# Mutating a nanobody against a DUF600 family protein

Our target was a DUF600 family protein from Burkholderiaceae.

Target sequence: MNDHATELVIALAKHVIGQMQITFSGWSEVYIRFDAPSDFQHGVRASYATTSGVQLISTTQHRDFIDGIMRIGTQLRDALSNNGRKFCVGLLRANSRFSYRMDYEWDDPTKWNITKLNGASGFPDGLDALAPLD

Starting nanobody, numbered sequentially along the chain: QVQLQESGGGLVQAGGSLRLSCAASGYSIRFADMGWYRQAPGKEREFVAAIYDDGWTNYADSVKGRFTISRDNAKNTVYLQMNSLKPEDTAVYYCAAVALDLDGPEYWGQGTQVTVSS

Backbone model:
């Protein structure tokens, strides 16, 4: 196990859960998709579940929150690099009971897409293939 | 009343270019994710491109390098520049918008026809 990567995931989870507790209300789960098509281009998409549905988190309205995710995600890509190969998508899931998991995709840059366009739910695509959080 | 109105479609020869516009009224696109979708006869509507509130873009593999989505928040308009058009790009193109940070409906335009002849 990579101790530095473990510390980065803990830091990411603390950053995300901390922000969700002070800025958003009524949430049960939060989803953070870190997209890294190259070493020089990174994106973050985020959503959260409430009893009434799923809401997308605006990047421009929550710049400091998203920038923190971007910084940790970039460091995590470097920490998990294996012979120059790095994951292309990272997914953090966390709930309001402080359970969290980090999942990585190395090949399919479209994995776990988060959108509500064209009637999409706003949950990460393919979420039910992952083990639920505790 | 919120409206999205596409324009700029038409008939073009393969290899040609078109620029689609999606003008929004009654709603500020500054607070939305915006997308372009297309539907050919007898086919399901498919993703073409999206642009998020921070300017991040995403494209279908079939259009990467040929199509560019952009937004002008001051004009409340989203664009799709389509270059190197192919007959396979023939479809009705739809603009869509989804609100951020709140519950709200998805808005759709009426569509604009693009026909690419060989």
């Amino acid at each position: 196990m990579n101790d530095h990567a473990t510390e980065l995931v803990i830091a990411l989870a603390k950053h995300v859960i901390g922000q969700m507790q002070i800025t958003f209300s009524g949430w049960s789960e939060v989803y953070i998709r870190f997209d890294a098509p190259s070493d020089f281009q990174h994106g973050v998409r985020a959503s959260y579940a409430t009893t009434s549905g799923v809401q997308l988190i605006s990047t421009t309205q929550h710049r400091d929150f998203i920038d923190g995710i971007m910084r940790i995600g970039t460091q995590l890509r470097d920490a998990l690099s294996n012979n120059g190969r790095k994951f292309c998508v990272g997914l953090l899931r966390a709930n309001s009971r402080f359970s969290y998991r980090m999942d990585y995709e190395w090949d399919d840059p479209t994995k776990w897409n988060i959108t509500k366009l064209n009637g999409a739910s706003g949950f990460p695509d393919g979420l039910d293939a992952l083990a639920p959080l505790d | 009343q919120v409206q999205l109105q596409e324009s700029g479609g038409g008939l073009v020869q393969a290899g040609g270019s078109l620029r689609l516009s999606c003008a929004a009224s009654g709603y500020s696109i500054r607070f939305a994710d915006m997308g372009w979708y297309r539907q050919a006869p007898g086919k399901e509507r498919e993703f073409v491109a999206a642009i998020y509130d921070d300017g991040w873009t995403n494209y279908a593999d079939s259009v990467k390098g040929r199509f560019t989505i952009s937004r002008d928040n001051a004009k409340n308009t989203v664009y799709l520049q389509m270059n190197s058009l192919k007959p396979e790009d023939t479809a009705v193109y739809y603009c869509a918008a989804v609100a951020l940070d709140l519950d709200g409906p998805e808005y759709w335009g009426q569509g604009t026809q693009v026909t690419v002849s060989s």

Every structure and outcome described here was predicted by computation, and none was checked by experiment.

## 1. Gly35Asp and Asp54Asn

Given Gly35Asp in CDR1 and Asp54Asn in CDR2, the variant was expected to fall far short of the starting design in binding the target. Gly35 had grazed the target's Leu117, and Asp54 had rested against its Thr59. Afterwards, the nanobody could not be placed reliably. A charge near leucine may have been unwelcome, but we could not separate the mutations. The starting design remained the current lead.

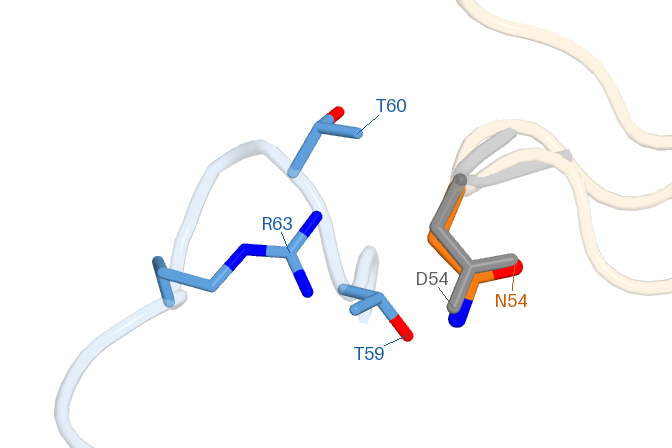
Asp54Asn overlaid on the earlier pose, with the old side chain gray, the new one orange, and target Thr59, Thr60 and Arg63 blue. Only one of the repeated predictions is pictured each time, with dashes for its possible hydrogen bonds; the text counts only contacts that most of the models share.

## 2. Val98Ile and Glu106Gln

Relative to the current lead, Val98Ile and Glu106Gln in CDR3 were predicted to strongly disfavor complex formation. Val98 had sat against target Lys116 and Leu117, while Glu106 hydrogen-bonded to the backbone of target Asn118 and Gly119. The variant had no dependable binding mode. Isoleucine adds bulk and glutamine is a weaker acceptor than glutamate, so either could have upset the fit.

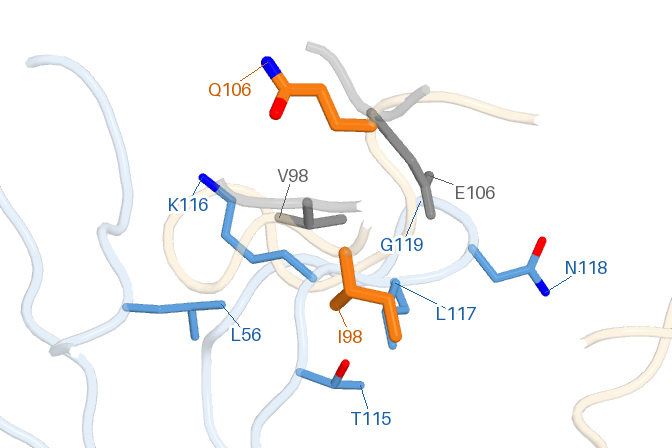
Val98Ile and Glu106Gln overlaid on the earlier pose, beside target Leu56 and Thr115 through Gly119.

## 3. Tyr52Phe

Following Tyr52Phe in CDR2, the modelled complex was far less stable. Tyr52 had lain against the target's Arg45, and removing just its hydroxyl left the nanobody's position uncertain. Perhaps the more polar ring suited that charged neighbor, although no hydrogen bond to the target explained the loss.

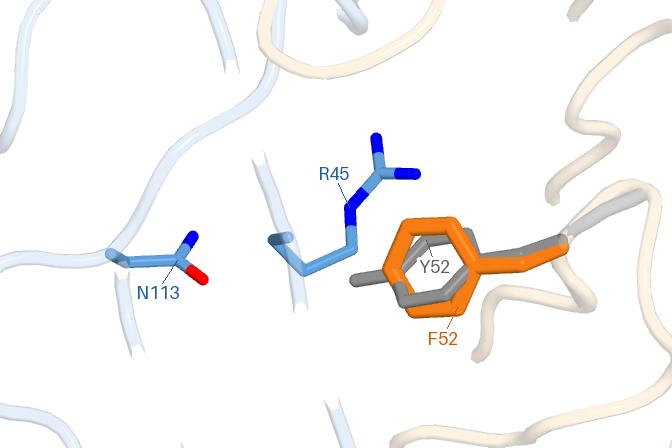
Tyr52Phe overlaid on the earlier pose, near target Arg45 and Asn113.

## 4. Leu102Tyr

The Leu102Tyr change in CDR3 was predicted to hurt binding badly. Leucine had only brushed target Gln55, and with tyrosine no convincing arrangement emerged. The loop may have had trouble accommodating a large aromatic ring.

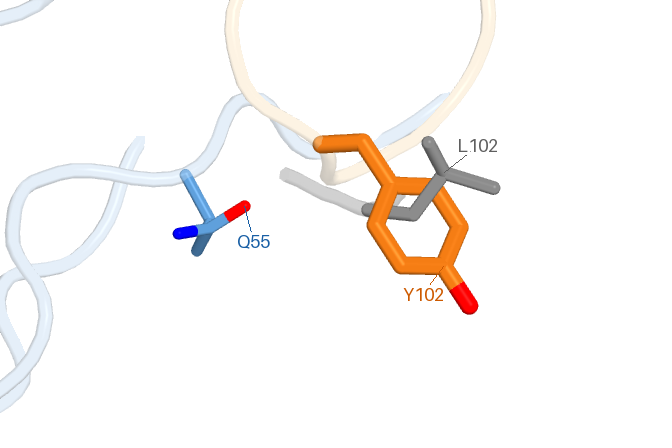
Leu102Tyr beside target Gln55.

## 5. Trp56Tyr

Given Trp56Tyr in CDR2, the variant was expected to surpass the current lead in binding. Tryptophan had covered target Pro37, Gln41, His42 and Gly43. Tyrosine gave up Pro37, kept the rest, and hydrogen-bonded to target Asp35. Its hydroxyl plausibly gave that carboxylate a partner while its ring preserved most of the packing. Tyr56 was carried forward.

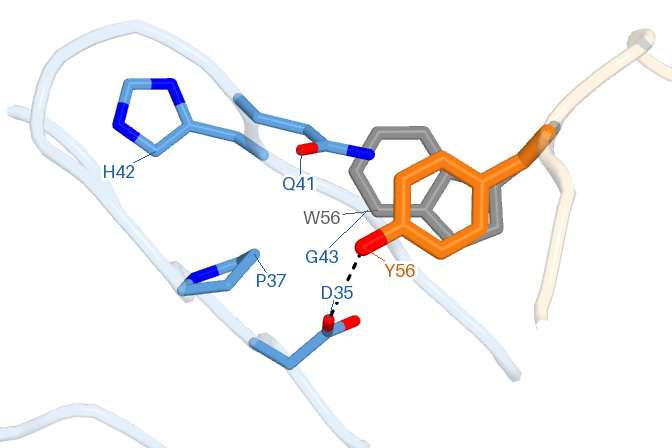
Trp56Tyr among target Asp35, Pro37, Gln41, His42 and Gly43.

## 6. Arg30Asn

Relative to the current lead, Arg30Asn in CDR1 seemed, in the prediction, to disfavor complex formation sharply. Arginine had leaned on target Thr60, which asparagine scarcely reached. Side-chain length probably mattered here, though the lost charge may also have contributed.

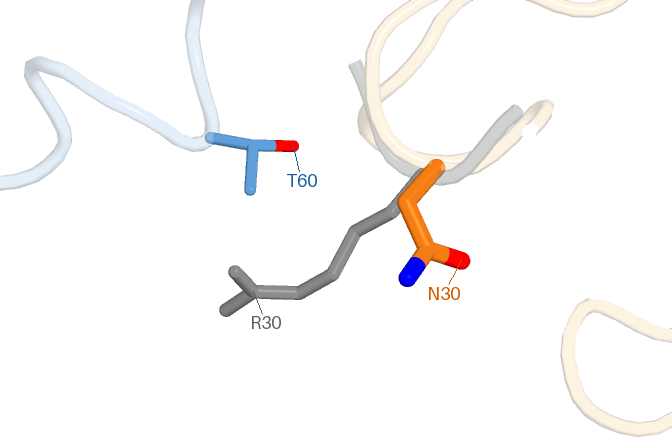
Arg30Asn beside target Thr60.

## 7. Tyr56Trp and Gly104Asn

Following Tyr56Trp in CDR2 and Gly104Asn in CDR3, the computed complex was much less stable. The reversion removed the hydroxyl that bonded to target Asp35, and asparagine replaced a glycine that had skimmed target Gln55 and Lys116. No reliable placement remained. Since the starting design had docked with Trp56, suspicion also fell on Asn104, though this step did not isolate it.

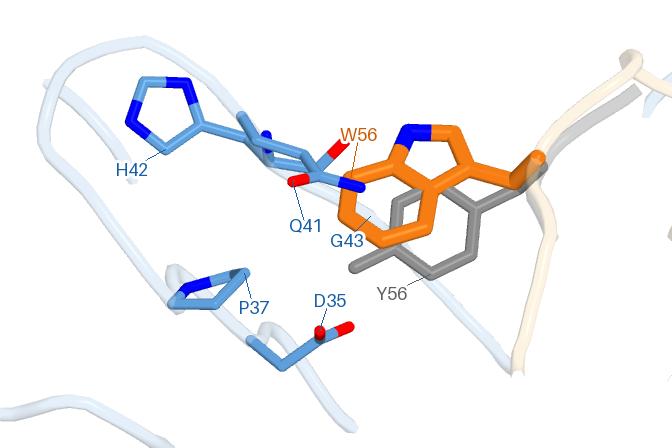
Tyr56Trp overlaid on the earlier pose, among target Asp35, Pro37 and Gln41 through Gly43.

## 8. Gly104Ala

The Gly104Ala change was expected to hurt binding severely. Glycine's light contact with target Gln55 and Lys116 hardly explained why an added methyl group should leave the complex unresolved. However, glycine allows backbone angles and close approaches that other residues resist, and CDR3 may have needed that freedom.

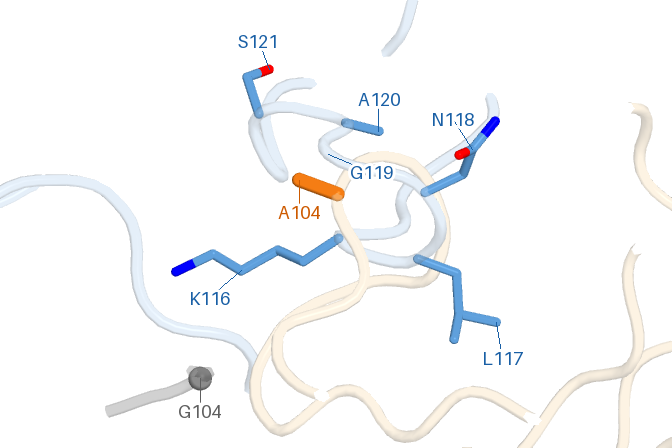
Gly104Ala overlaid on the earlier pose, with target Lys116 through Ser121.

## 9. Leu102Ser

Given Leu102Ser, the variant was predicted to bind better than the current lead. Leucine had no lasting target contact in that design, whereas serine hydrogen-bonded through its backbone to target Gln55. Next door, the nanobody's Asp101 gained a backbone-to-backbone hydrogen bond with target Leu56 and a bond to the backbone of target Ser58.

Elsewhere, Phe31 drew away from target Thr60 and Gln61, and Asp53 exchanged a backbone hydrogen bond to that threonine for packing. Because the new bonds all involved backbone, the small polar residue probably acted by letting CDR3 settle along the target's strand. Ser102 joined Tyr56 in the current lead.

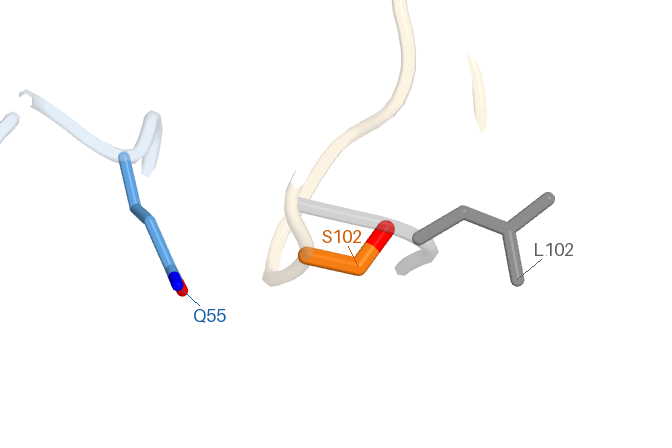
Leu102Ser beside target Gln55.

## 10. Gly104Gln

Relative to the current lead, Gly104Gln was computed to weigh heavily against complex formation. Gly104 now had no persistent contact with the target, yet replacing it again left the docking uncertain. That suggested a need for loop shape or clearance at this position.

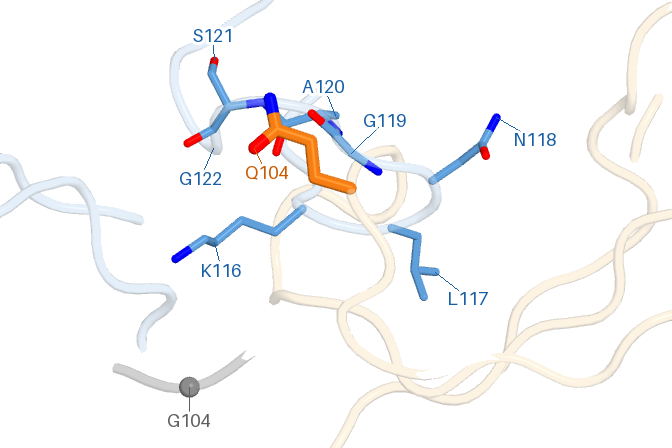
Gly104Gln overlaid on the earlier pose, with target Lys116 through Gly122.

## 11. Met34Ser

Following Met34Ser in CDR1, the predicted complex was less stable. Both residues merely grazed target Leu117. The nanobody's Asp53 lost its packing against target Thr60, although its Phe31 and Asp33 gained contacts. This methionine usually points into a nanobody's core, so serine may have weakened the support beneath the loops.

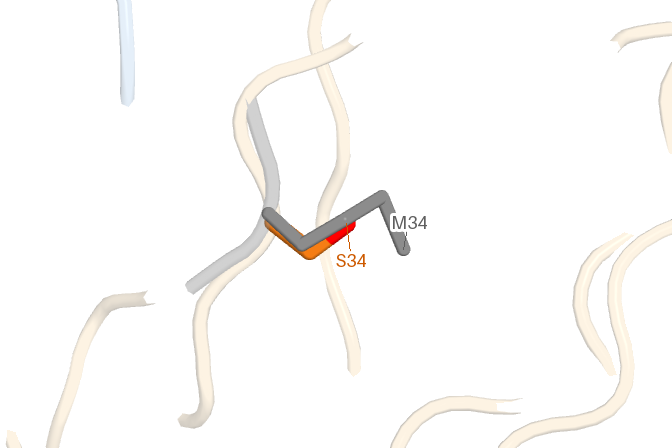
Met34Ser, with no target residue close enough to be drawn.

## 12. Leu100Ala

The Leu100Ala change in CDR3 greatly hurt predicted binding. Leucine had nestled against target Leu56 and Ser58, and alanine hardly reached them. Asp101 also lost its backbone pairing with target Leu56, and Asp53 its packing against target Thr59 and Thr60. Gains in CDR1 did not compensate. The larger hydrophobic side chain apparently anchored the loop.

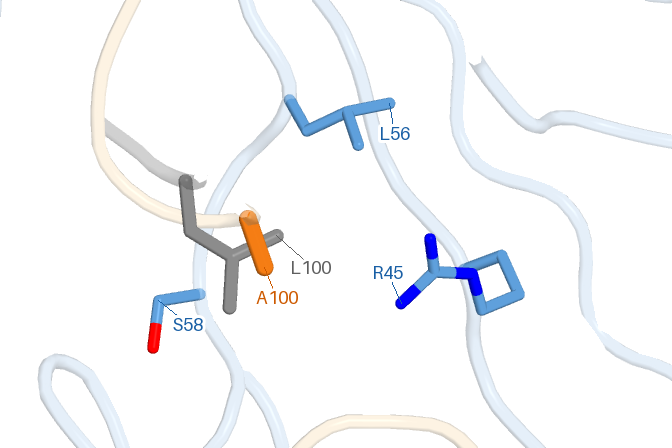
Leu100Ala near target Arg45, Leu56 and Ser58.

## 13. Ala96Leu

Given Ala96Leu at the base of CDR3, the variant was expected to bind far more weakly than the current lead. Leucine pressed against target Leu117, which alanine had only brushed, and new hydrogen bonds appeared elsewhere. But the framework's Tyr37 lost its contact with that same leucine, and Asp101 lost its backbone pairing with target Leu56. The added bulk seemed to displace more useful interactions than it created.

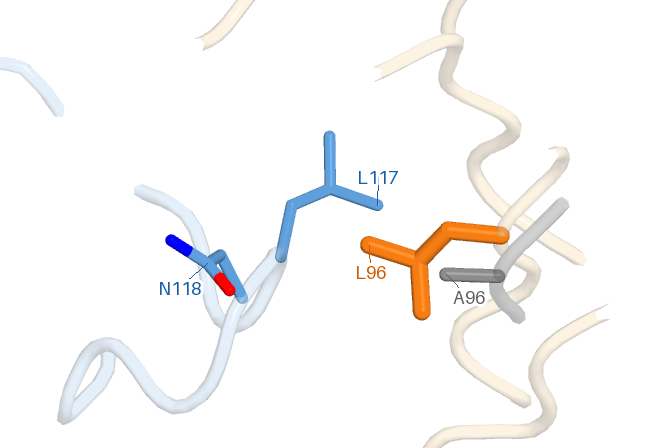
Ala96Leu beside target Leu117 and Asn118.

## 14. Tyr56Phe and Ser102Gly

Relative to the current lead, Tyr56Phe with Ser102Gly was predicted to strongly disfavor complex formation. Phenylalanine kept the ring contacts but could not hydrogen-bond to target Asp35, and glycine lost the backbone bond to target Gln55. New contacts with target Gln61 did not make up the difference. The missing ring hydroxyl, a looser CDR3, or both could have been responsible.

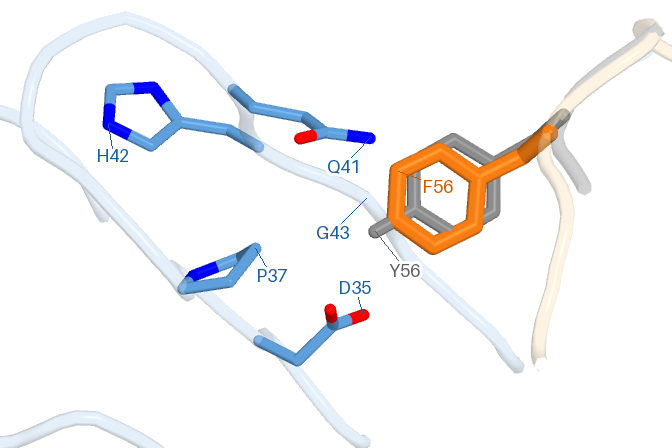
Tyr56Phe among target Asp35, Pro37, Gln41, His42 and Gly43.

## 15. Phe31Leu and Gly104Gln

Following Phe31Leu in CDR1 and Gly104Gln in CDR3, the modelled complex was far less stable. Phe31 had made only glancing contact with target Gln61, and Gly104 had no regular partner, yet the variant found no trustworthy placement. Gly104Gln had done the same alone in step 10, so we learned little about Leu31.

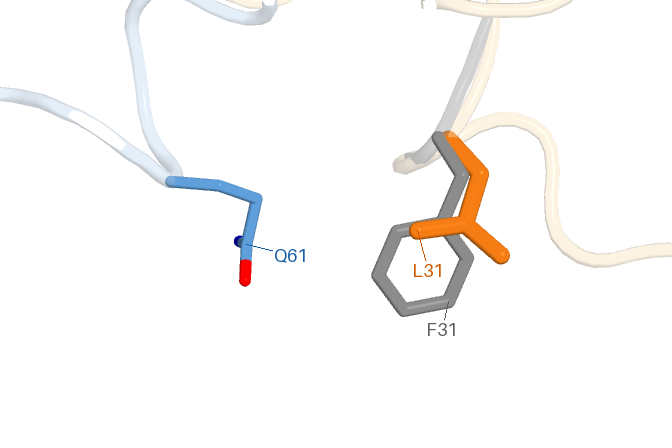
Phe31Leu overlaid on the earlier pose, beside target Gln61.

## 16. Phe31Leu and Thr57Ala

The Phe31Leu change, together with Thr57Ala in CDR2, was predicted to help binding. Leucine settled against target Gln61, and the nanobody's Arg30 gained a hydrogen bond to the same glutamine. Position 57 had no sustained target contact before or after. The smaller leucine may have fitted better, but an indirect effect of Ala57 could not be excluded. Both mutations were kept.

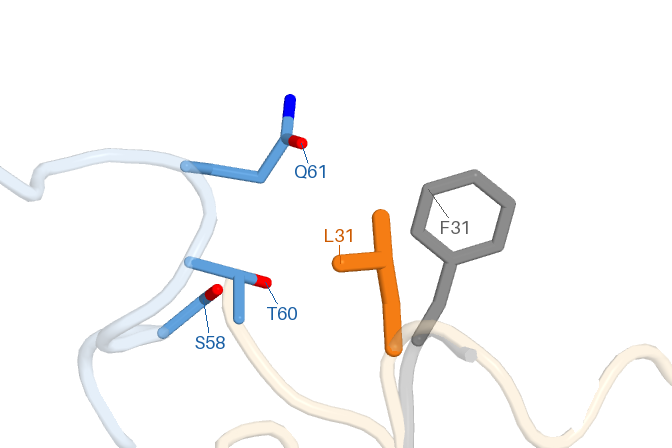
Phe31Leu near target Ser58, Thr60 and Gln61.

## What this target wanted from a binder

The best design came from step 16. It carried Phe31Leu, Trp56Tyr, Thr57Ala and Leu102Ser, had a confidently modelled interface, and was predicted to bind far better than the start.

Final sequence: QVQLQESGGGLVQAGGSLRLSCAASGYSIRLADMGWYRQAPGKEREFVAAIYDDGYANYADSVKGRFTISRDNAKNTVYLQMNSLKPEDTAVYYCAAVALDSDGPEYWGQGTQVTVSS

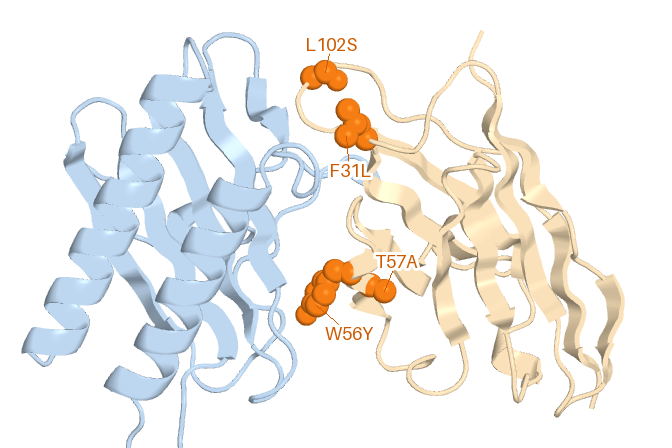
The final complex, with the target pale blue, the nanobody pale orange, and side chains that differ from the start as orange spheres.

So what did the predictions favor? In CDR2, they favored tyrosines: Tyr56 bonding to target Asp35, and Tyr52 lying against target Arg45, which also formed a salt bridge with the nanobody's Asp33. Along the target's Ser58 to Gln61 loop, Asp53 and the long Arg30 supplied hydrogen bonds, while Leu31, favored in combination with Ala57, supplied packing.

In CDR3, they favored a substantial hydrophobic residue at 100 and a small polar one at 102, with Asp101 pairing along the backbone of target Leu56. Ser102's own bond to target Gln55 was not among the final contacts, consistent with a role in shaping the loop. The target's Lys116 to Gly119 loop was held by Val98, Glu106 and the framework's Tyr37, Arg45 and Trp108, although none was mutated alone.

The predictions argued against replacing Gly104, adding bulk at 96, placing tyrosine at 102, shortening Arg30, Met34 or Leu100, and removing the hydroxyl of Tyr52. Several of these positions scarcely met the target, so sparse contact was a poor guide to which residues could safely change.